Side-chain swaps in a minibinder against a cyclic nucleotide-binding domain

The site on this cyclic nucleotide-binding domain-containing protein from Myxococcota mixes two kinds of chemistry. Aromatic and aliphatic side chains lie among arginines along a helical stretch, beside a loop that carries both acidic and basic groups. A binder has to cover the nonpolar surface without stranding the nearby charges away from water.

Target sequence: MENLERVVKAHPFAADLPQEHLSVLACCARNVRRPTGEFLFKEGNEAGRFYLIRKGRVALEVHVPGRGAIQVESVGAGGVLGFSWLFPEHRWTLDARAMESVVALEFDATCLLPKMDQDPALGYALIKPLTRELYKRLSRVRLSRLDVYGDGKAGAP

Starting binder, a 63-residue helical miniprotein: MSPEQRRLRRIVKKPGRLAVIELAVFVLEHPLLVDFSALDEVDESDFDDEERRFLRFIREVAR

Modelled complex:
């Protein structure tokens, strides 16, 4: 059983967290590996975890009837995967598939959420890096939507 | 009304700063959804400048 605090601190998501919060976050973490082609999570399954990607790249895929799996984004090293654990419904809406061998820190929401409830300072400290990551991801979605709509929609109606 | 639209309208009615974060996550987690007109119903009267700016950005992404 490794001390994961050093590994968690090395990830950009947690780089600026105070030591007291870093220690709590690490208590809910484990290091995981996924070979190429394996899923980190699948649509419809319980969204009780999130991931800090350490190595490799993960494709986020949506299943379109008649078209199969369509990649809508990818998340590489230094990225954060999974935000649905914050929602009341707690089910994944996308598949997450390893595009190459992936090493990640997996966090258990059933471990972390009670700690955030008991220590509001922890919850507040996590809002800042979560917001930063959300902004980055939304920026990429905007660029992707412009590409699709500029190309596909211009050819259609 | 679809389940996704019902969830979106529920989030839009929540007060406070966490509602903006929930809207951001919702947009990211529903890449096939095209109707985000409910975002226009967000009550911004208690938002600070950062929240208004983030919401404006979310609306732009969702267009």
């Amino acid at each position: 059983m490794e001390n994961l605090e050093r590994v968690v601190k090395a990830h950009p998501f947690a780089a600026d967290l105070p030591q007291e919060h870093l220690s709590v976050l690490a208590c809910c973490a484990r290091n995981v590996r996924r070979p190429t082609g394996e899923f980190l999570f699948k649509e419809g399954n319980e969204a009780g975890r999130f991931y800090l990607i350490r190595k490799g790249r993960v494709a986020l895929e949506v299943h379109v009837p008649g078209r199969g799996a369509i990649q809508v984004e990818s998340v590489g090293a230094g990225g954060v995967l999974g935000f649905s654990w914050l929602f009341p419904e707690h089910r994944w809406t996308l598949d997450a598939r390893a595009m190459e061998s992936v090493v990640a820190l997996e966090f258990d929401a059933t471990c972390l959420l009670p700690k955030m409830d008991q220590d509001p300072a922890l919850g507040y400290a996590l809002i800042k890096p979560l917001t930063r990551e959300l902004y980055k991801r939304l920026s990429r979605v905007r660029l992707s939507r412009l590409d699709v709509y500029g190309d596909g929609k211009a050819g259609a109606p | 009304m679809s389940p996704e639209q019902r969830r979106l309208r529920r989030i839009v009615k929540k007060p406070g700063r966490l509602a903006v974060i929930e809207l951001a996550v919702f947009v990211l987690e529903h890449p096939l959804l095209v109707d985000f007109s409910a975002l226009d119903e967000v009550d911004e009267s208690d938002f600070d400048d950062e929240e208004r700016r983030f919401l404006r950005f979310i609306r732009e992404v969702a267009r």

All structures and binding outcomes here are computed, and none has been measured. Each mutant is compared with the parent, the best design up to that point, and its swaps are carried forward only where stated. Swaps always refer to the binder.

The first mutant combines L33K, in the loop after helix 2, with E60R in helix 4. Its predicted binding is severely impaired. In the parent, L33 grazes target R145 and E60 forms a salt bridge with target R142, whereas the mutant cannot be placed reliably on the target. Added positive charge near these arginines is a plausible cause, though the swaps are not separated.

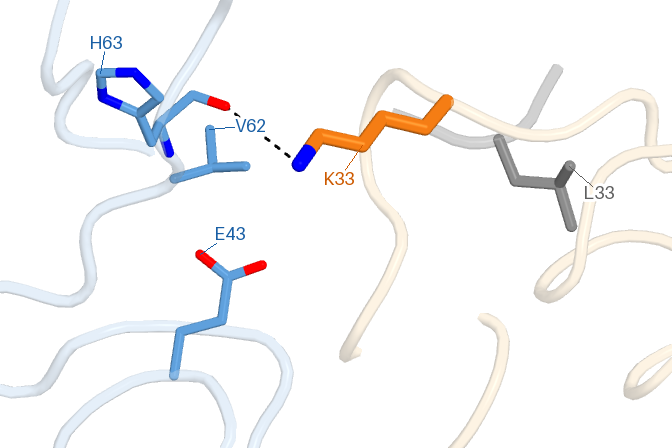
L33K with target E43, V62 and H63, showing the old side chain in gray, the new one in orange and target residues in blue. The close-ups each come from a single predicted structure, whose polar contacts are dashed; a bond that most other predictions lack is treated as absent in the text.

Under F36L and F54Q, predicted binding is worse. F54, in helix 4, lies against target T131, Y135 and L138, but glutamine retains only Y135. Loop residue 36 also loses its light touch on target R145. Both swaps remove an aromatic ring, and reduced nonpolar coverage probably accounts for the decline.

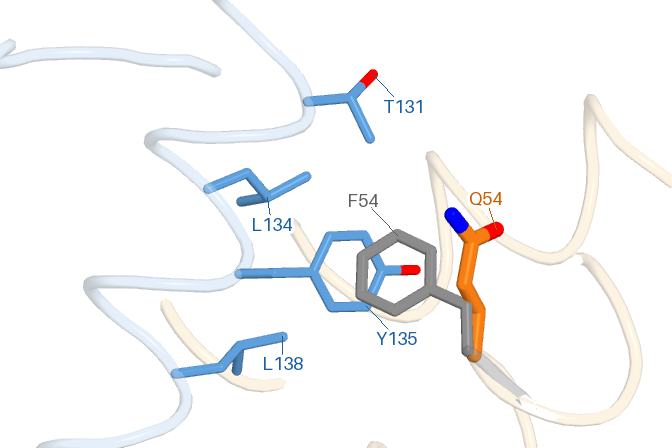
F54Q with target T131, L134, Y135 and L138.

Following F54Y and F57A, both in helix 4, the modelled complex shows impaired binding. Tyrosine keeps target T131 and Y135 but loses L138. Alanine keeps target Y135 and L138 but cannot reach S139 and R142 as F57 does. New contacts from binder L28, R53 and I58 apparently do not compensate.

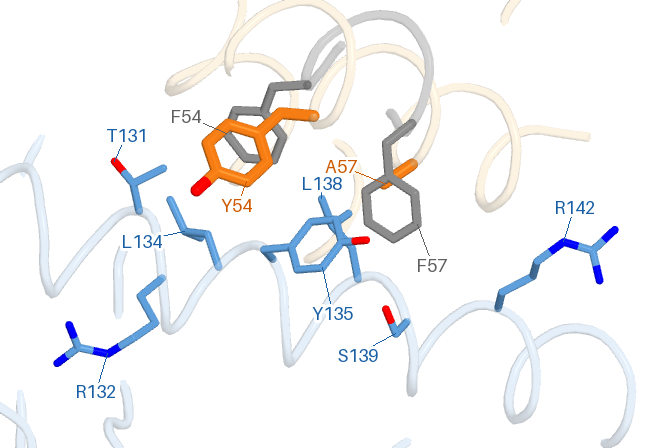
F54Y and F57A with target T131, R132, L134, Y135, L138, S139 and R142.

The F57N mutant is predicted to bind less tightly than the parent. Asparagine only skims target Y135, L138 and R142, and binder V27 and L28 lose their respective contacts with target L138 and F83. This single swap suggests that position 57 needs a large nonpolar side chain, in keeping with the alanine result.

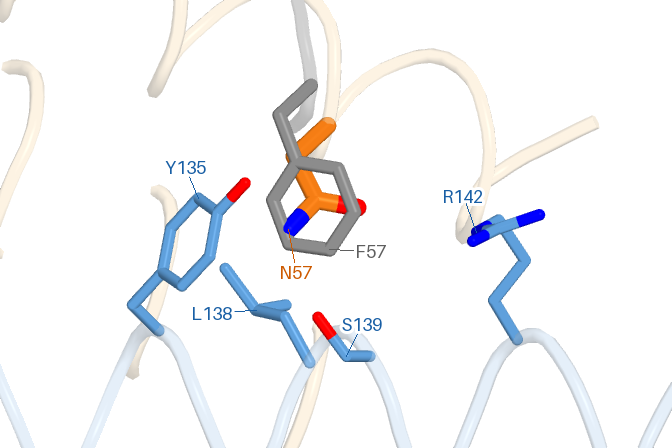
F57N with target Y135, L138, S139 and R142.

With R7Q in helix 1, the binder is expected to bind about equally well, and the parent is retained. Arginine rests against target E89, while glutamine hydrogen-bonds to target H90. Binder E22 also gains H90, but V25 loses target F87 and L28 loses target L138. These changes may roughly cancel.

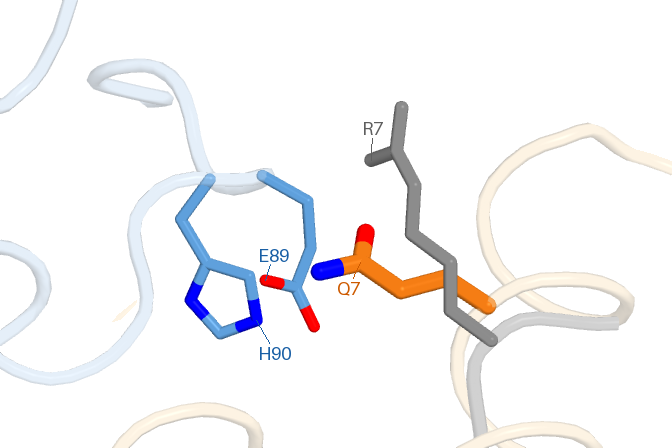
R7Q with target E89 and H90.

Pairing R10E with L32S gives a poorer binder in the prediction. The charge reversal in helix 1 removes a salt bridge with target E89. In the loop after helix 2, serine only brushes target V62, which leucine contacts closely. Either loss could be responsible.

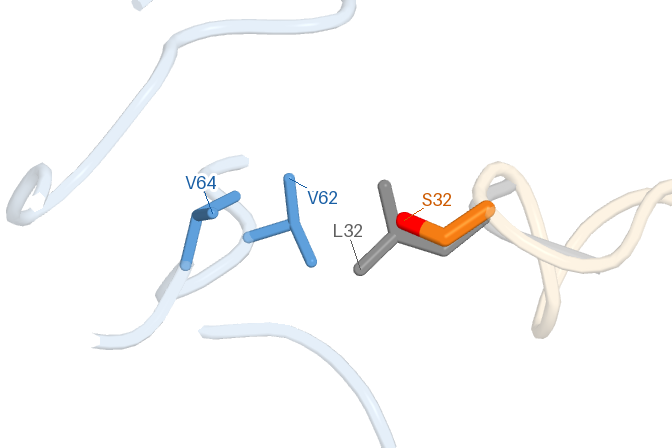
L32S with target V62 and V64.

Under L28I, in helix 2, computed binding is better. Isoleucine keeps leucine's contacts with target R137 and L138 and exchanges F83 for V141. The two side chains are isomers, so the gain probably reflects shape, with the branch nearer the backbone fitting the target helix more closely. This mutant becomes the parent.

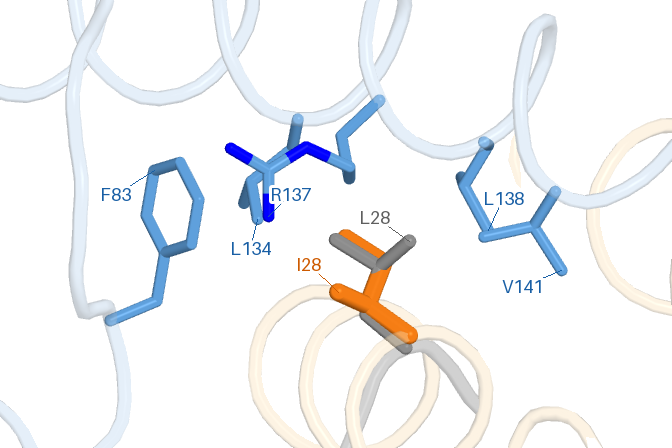
L28I with target F83, L134, R137, L138 and V141.

Following L33Y and V61M, predicted binding falls sharply. Residue 33 keeps its backbone hydrogen bond to target R145. V61, near the end of helix 4, contacts target L138, V141 and R142 and has its own backbone bond to R145. Methionine gains S139 but loses V141 and that bond, perhaps because it is too long for the space. A contribution from the tyrosine cannot be excluded.

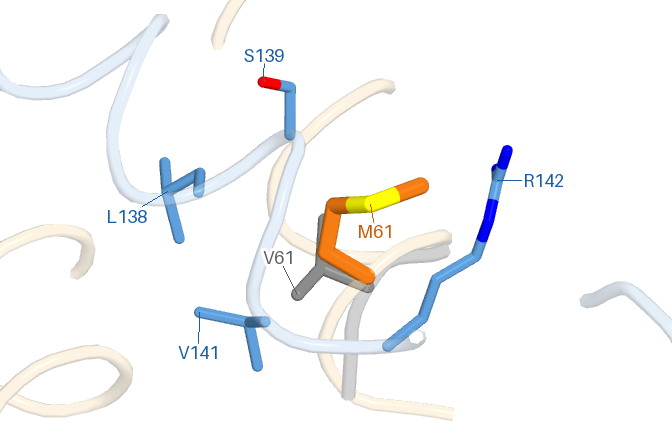
V61M with target L138, S139, V141 and R142.

The mutant with L18M and L33M is predicted to bind more tightly than the parent. In helix 2, L18 only just reaches target F87, whereas the longer, flexible methionine settles against the ring. Residue 33 keeps the same backbone bond to target R145. The F87 contact is the visible difference, but neither swap is tested alone. Both are carried forward.

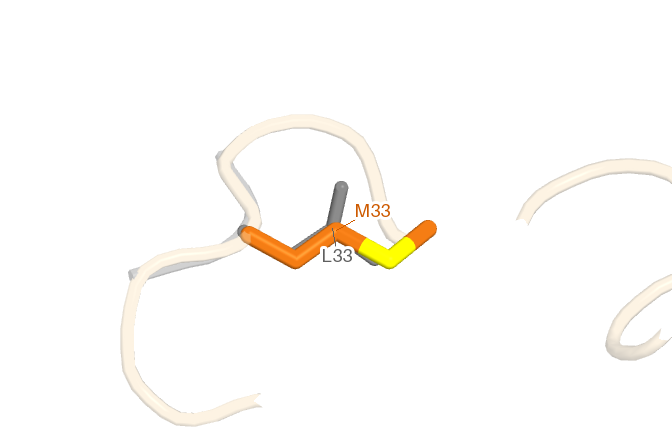
L33M, with no target residue near enough to be drawn.

If P31A and L32I are made, the binder is expected to bind worse. Alanine keeps the backbone bond to target R145 but trades proline's contacts with V72 and L94 for V141. L32 in this parent contacts target V62, V72 and V148 and bonds through the backbone to Y149, while isoleucine merely grazes V64 and R145. Losing proline's rigidity and moving the branch at 32 may both unsettle this loop.

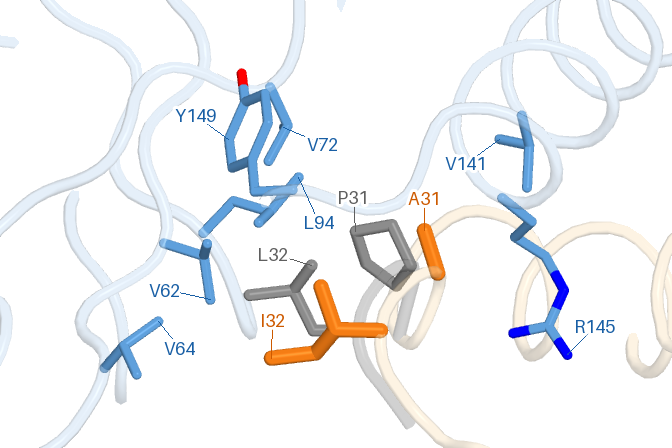
P31A and L32I with target V62, V64, V72, L94, V141, R145 and Y149.

L32E alone yields a weaker binder in the model. Glutamate retains target V62 and the backbone bond to Y149 but loses V72 and V148, and binder P31 loses its bond to target R145. A carboxylate is probably a poor match for this cluster of valines.

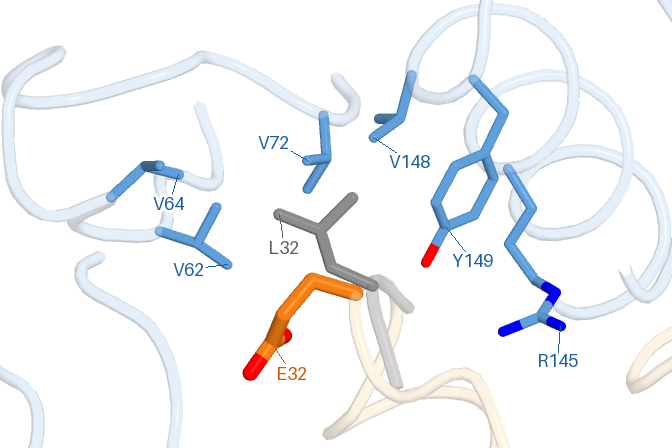
L32E with target V62, V64, V72, R145, V148 and Y149.

Under R17L and L32F, predicted binding improves. In helix 2, R17 has no lasting target contact, and leucine lightly touches target I127. Phenylalanine at 32 keeps target V72, V148 and the Y149 bond while exchanging V62 for S144. Binder P31 gains target V141, and E60 regains its salt bridge with target R142. A broad ring may fill this patch better than serine, isoleucine, glutamate or leucine, although R17L may share the credit. Both swaps pass into the parent.

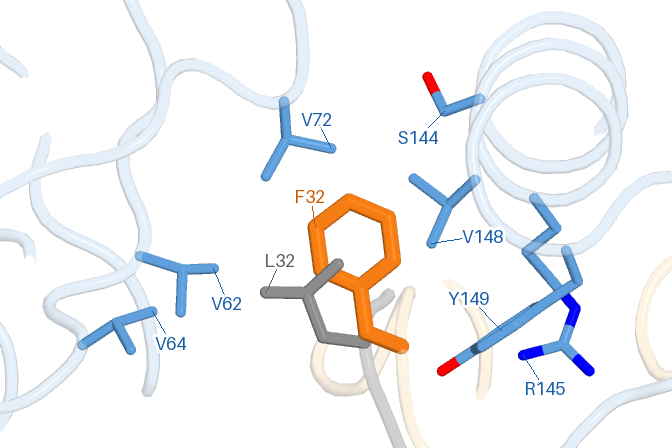
L32F with target V62, V64, V72, S144, R145, V148 and Y149.

Following F36L and E60L, the complex shows much weaker computed binding. Leucine at 60 still lies against target R142 but cannot form a salt bridge. F36 now rests on target R145, which leucine hardly reaches, and binder P31 loses target V141. The mutant thus gives up a charge partner for one arginine and a ring against another, and both may matter.

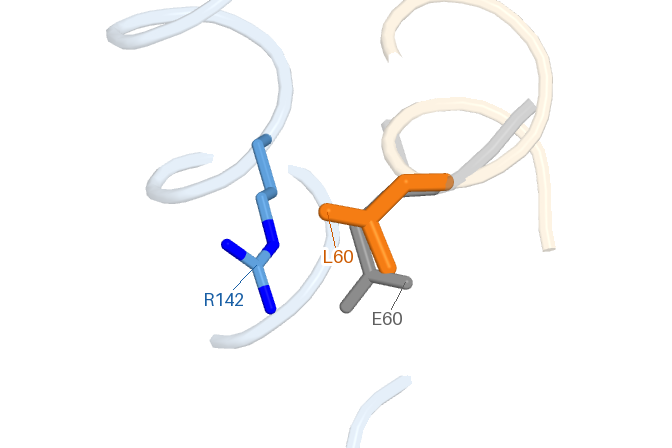
E60L with target R142.

The mutant carrying R7H and F47L is predicted to bind more tightly than the parent. Histidine touches and hydrogen-bonds to target H90, as R7 does in this parent, and loop residue 47 has no persistent target contact in either form. Binder E29 gains a contact and a hydrogen bond with target H90, which may help, but the swapped residues' own contacts do not explain the result. Both swaps are kept.

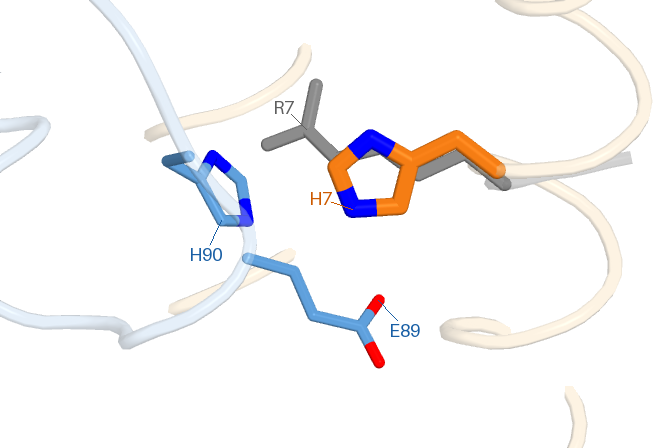
R7H with target E89 and H90.

With V25A and F36Y, the binder is expected to bind far worse. V25, in helix 2, spans target F83 and F87, while alanine reaches only F87. Binder M18 and I21 also lose F87, and E22 loses its hydrogen bond to target H90. Tyrosine at 36 makes only marginal contact with target R145. Despite some new contacts with target F87 and L134, helix 2 seems less well seated, though the swaps cannot be judged separately.

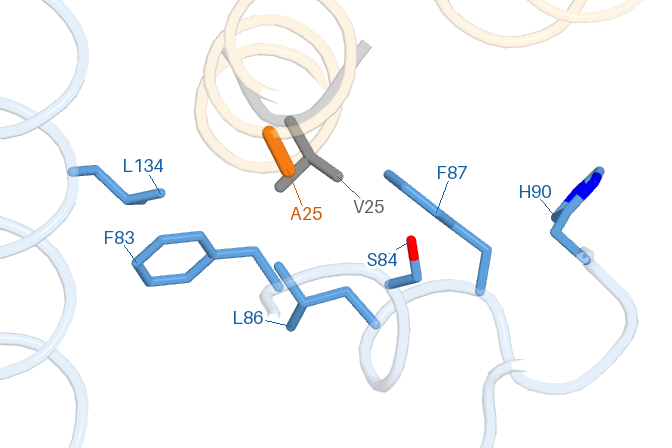
V25A with target F83, S84, L86, F87, H90 and L134.

Combining E60D and V61I gives a greatly impaired binder in the prediction. The shorter aspartate keeps the salt bridge with target R142 but loses glutamate's close packing against it. Isoleucine keeps valine's nonpolar contacts but loses the backbone bond to target R145. Binder F36 also loses R145, and E29 loses target H90. This end of helix 4 appears to demand exact side-chain size as well as suitable chemistry.

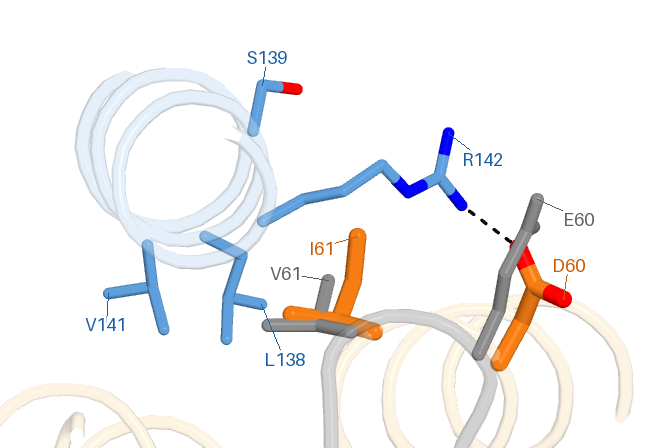
V61I and E60D with target L138, S139, V141 and R142.

The best design overall carries R7H, R17L, L18M, L28I, L32F, L33M and F47L. It is predicted to bind far better than the start, with a confidently modelled interface.

Final sequence: MSPEQRHLRRIVKKPGLMAVIELAVFVIEHPFMVDFSALDEVDESDLDDEERRFLRFIREVAR

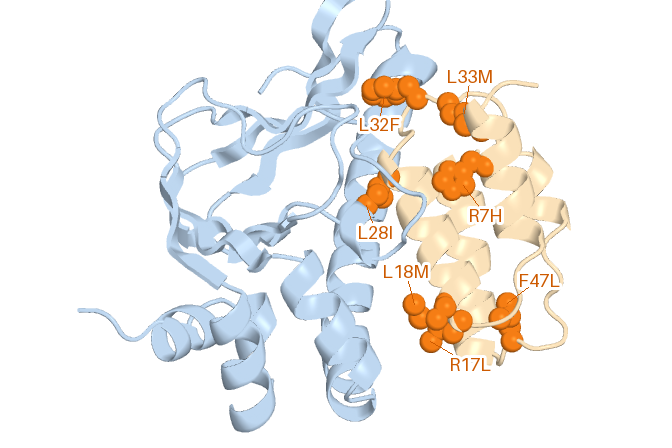
The final complex, with the target in pale blue, the binder in pale orange and side chains that differ from the start as orange spheres.

The predictions favor a binder with closely fitted nonpolar side chains. Phenylalanines at 54 and 57 and isoleucine at 28 cover the target helix around Y135 and L138, while valine at 25 and methionine at 18 meet the loop bearing target F83 and F87. Proline at 31 and phenylalanine at 32 fit the patch around target V72, V141 and V148. Around this core, the favored designs pair R10 with target E89 and E60 with target R142, and offer target H90 hydrogen-bonding partners at 7, 22 and 29. Target R145 receives the F36 ring and backbone bonds from the loop at 31 to 33 and the binder's C-terminus, where valine suits position 61.

The predictions disfavor small or polar residues at 32 and 57, shrinking V25, enlarging V61, replacing F36, F54 or E60, and adding positive charge near the target's arginines. Most of these preferences rest on paired swaps, so the clearest evidence is for isoleucine at 28 and against glutamate at 32 and asparagine at 57.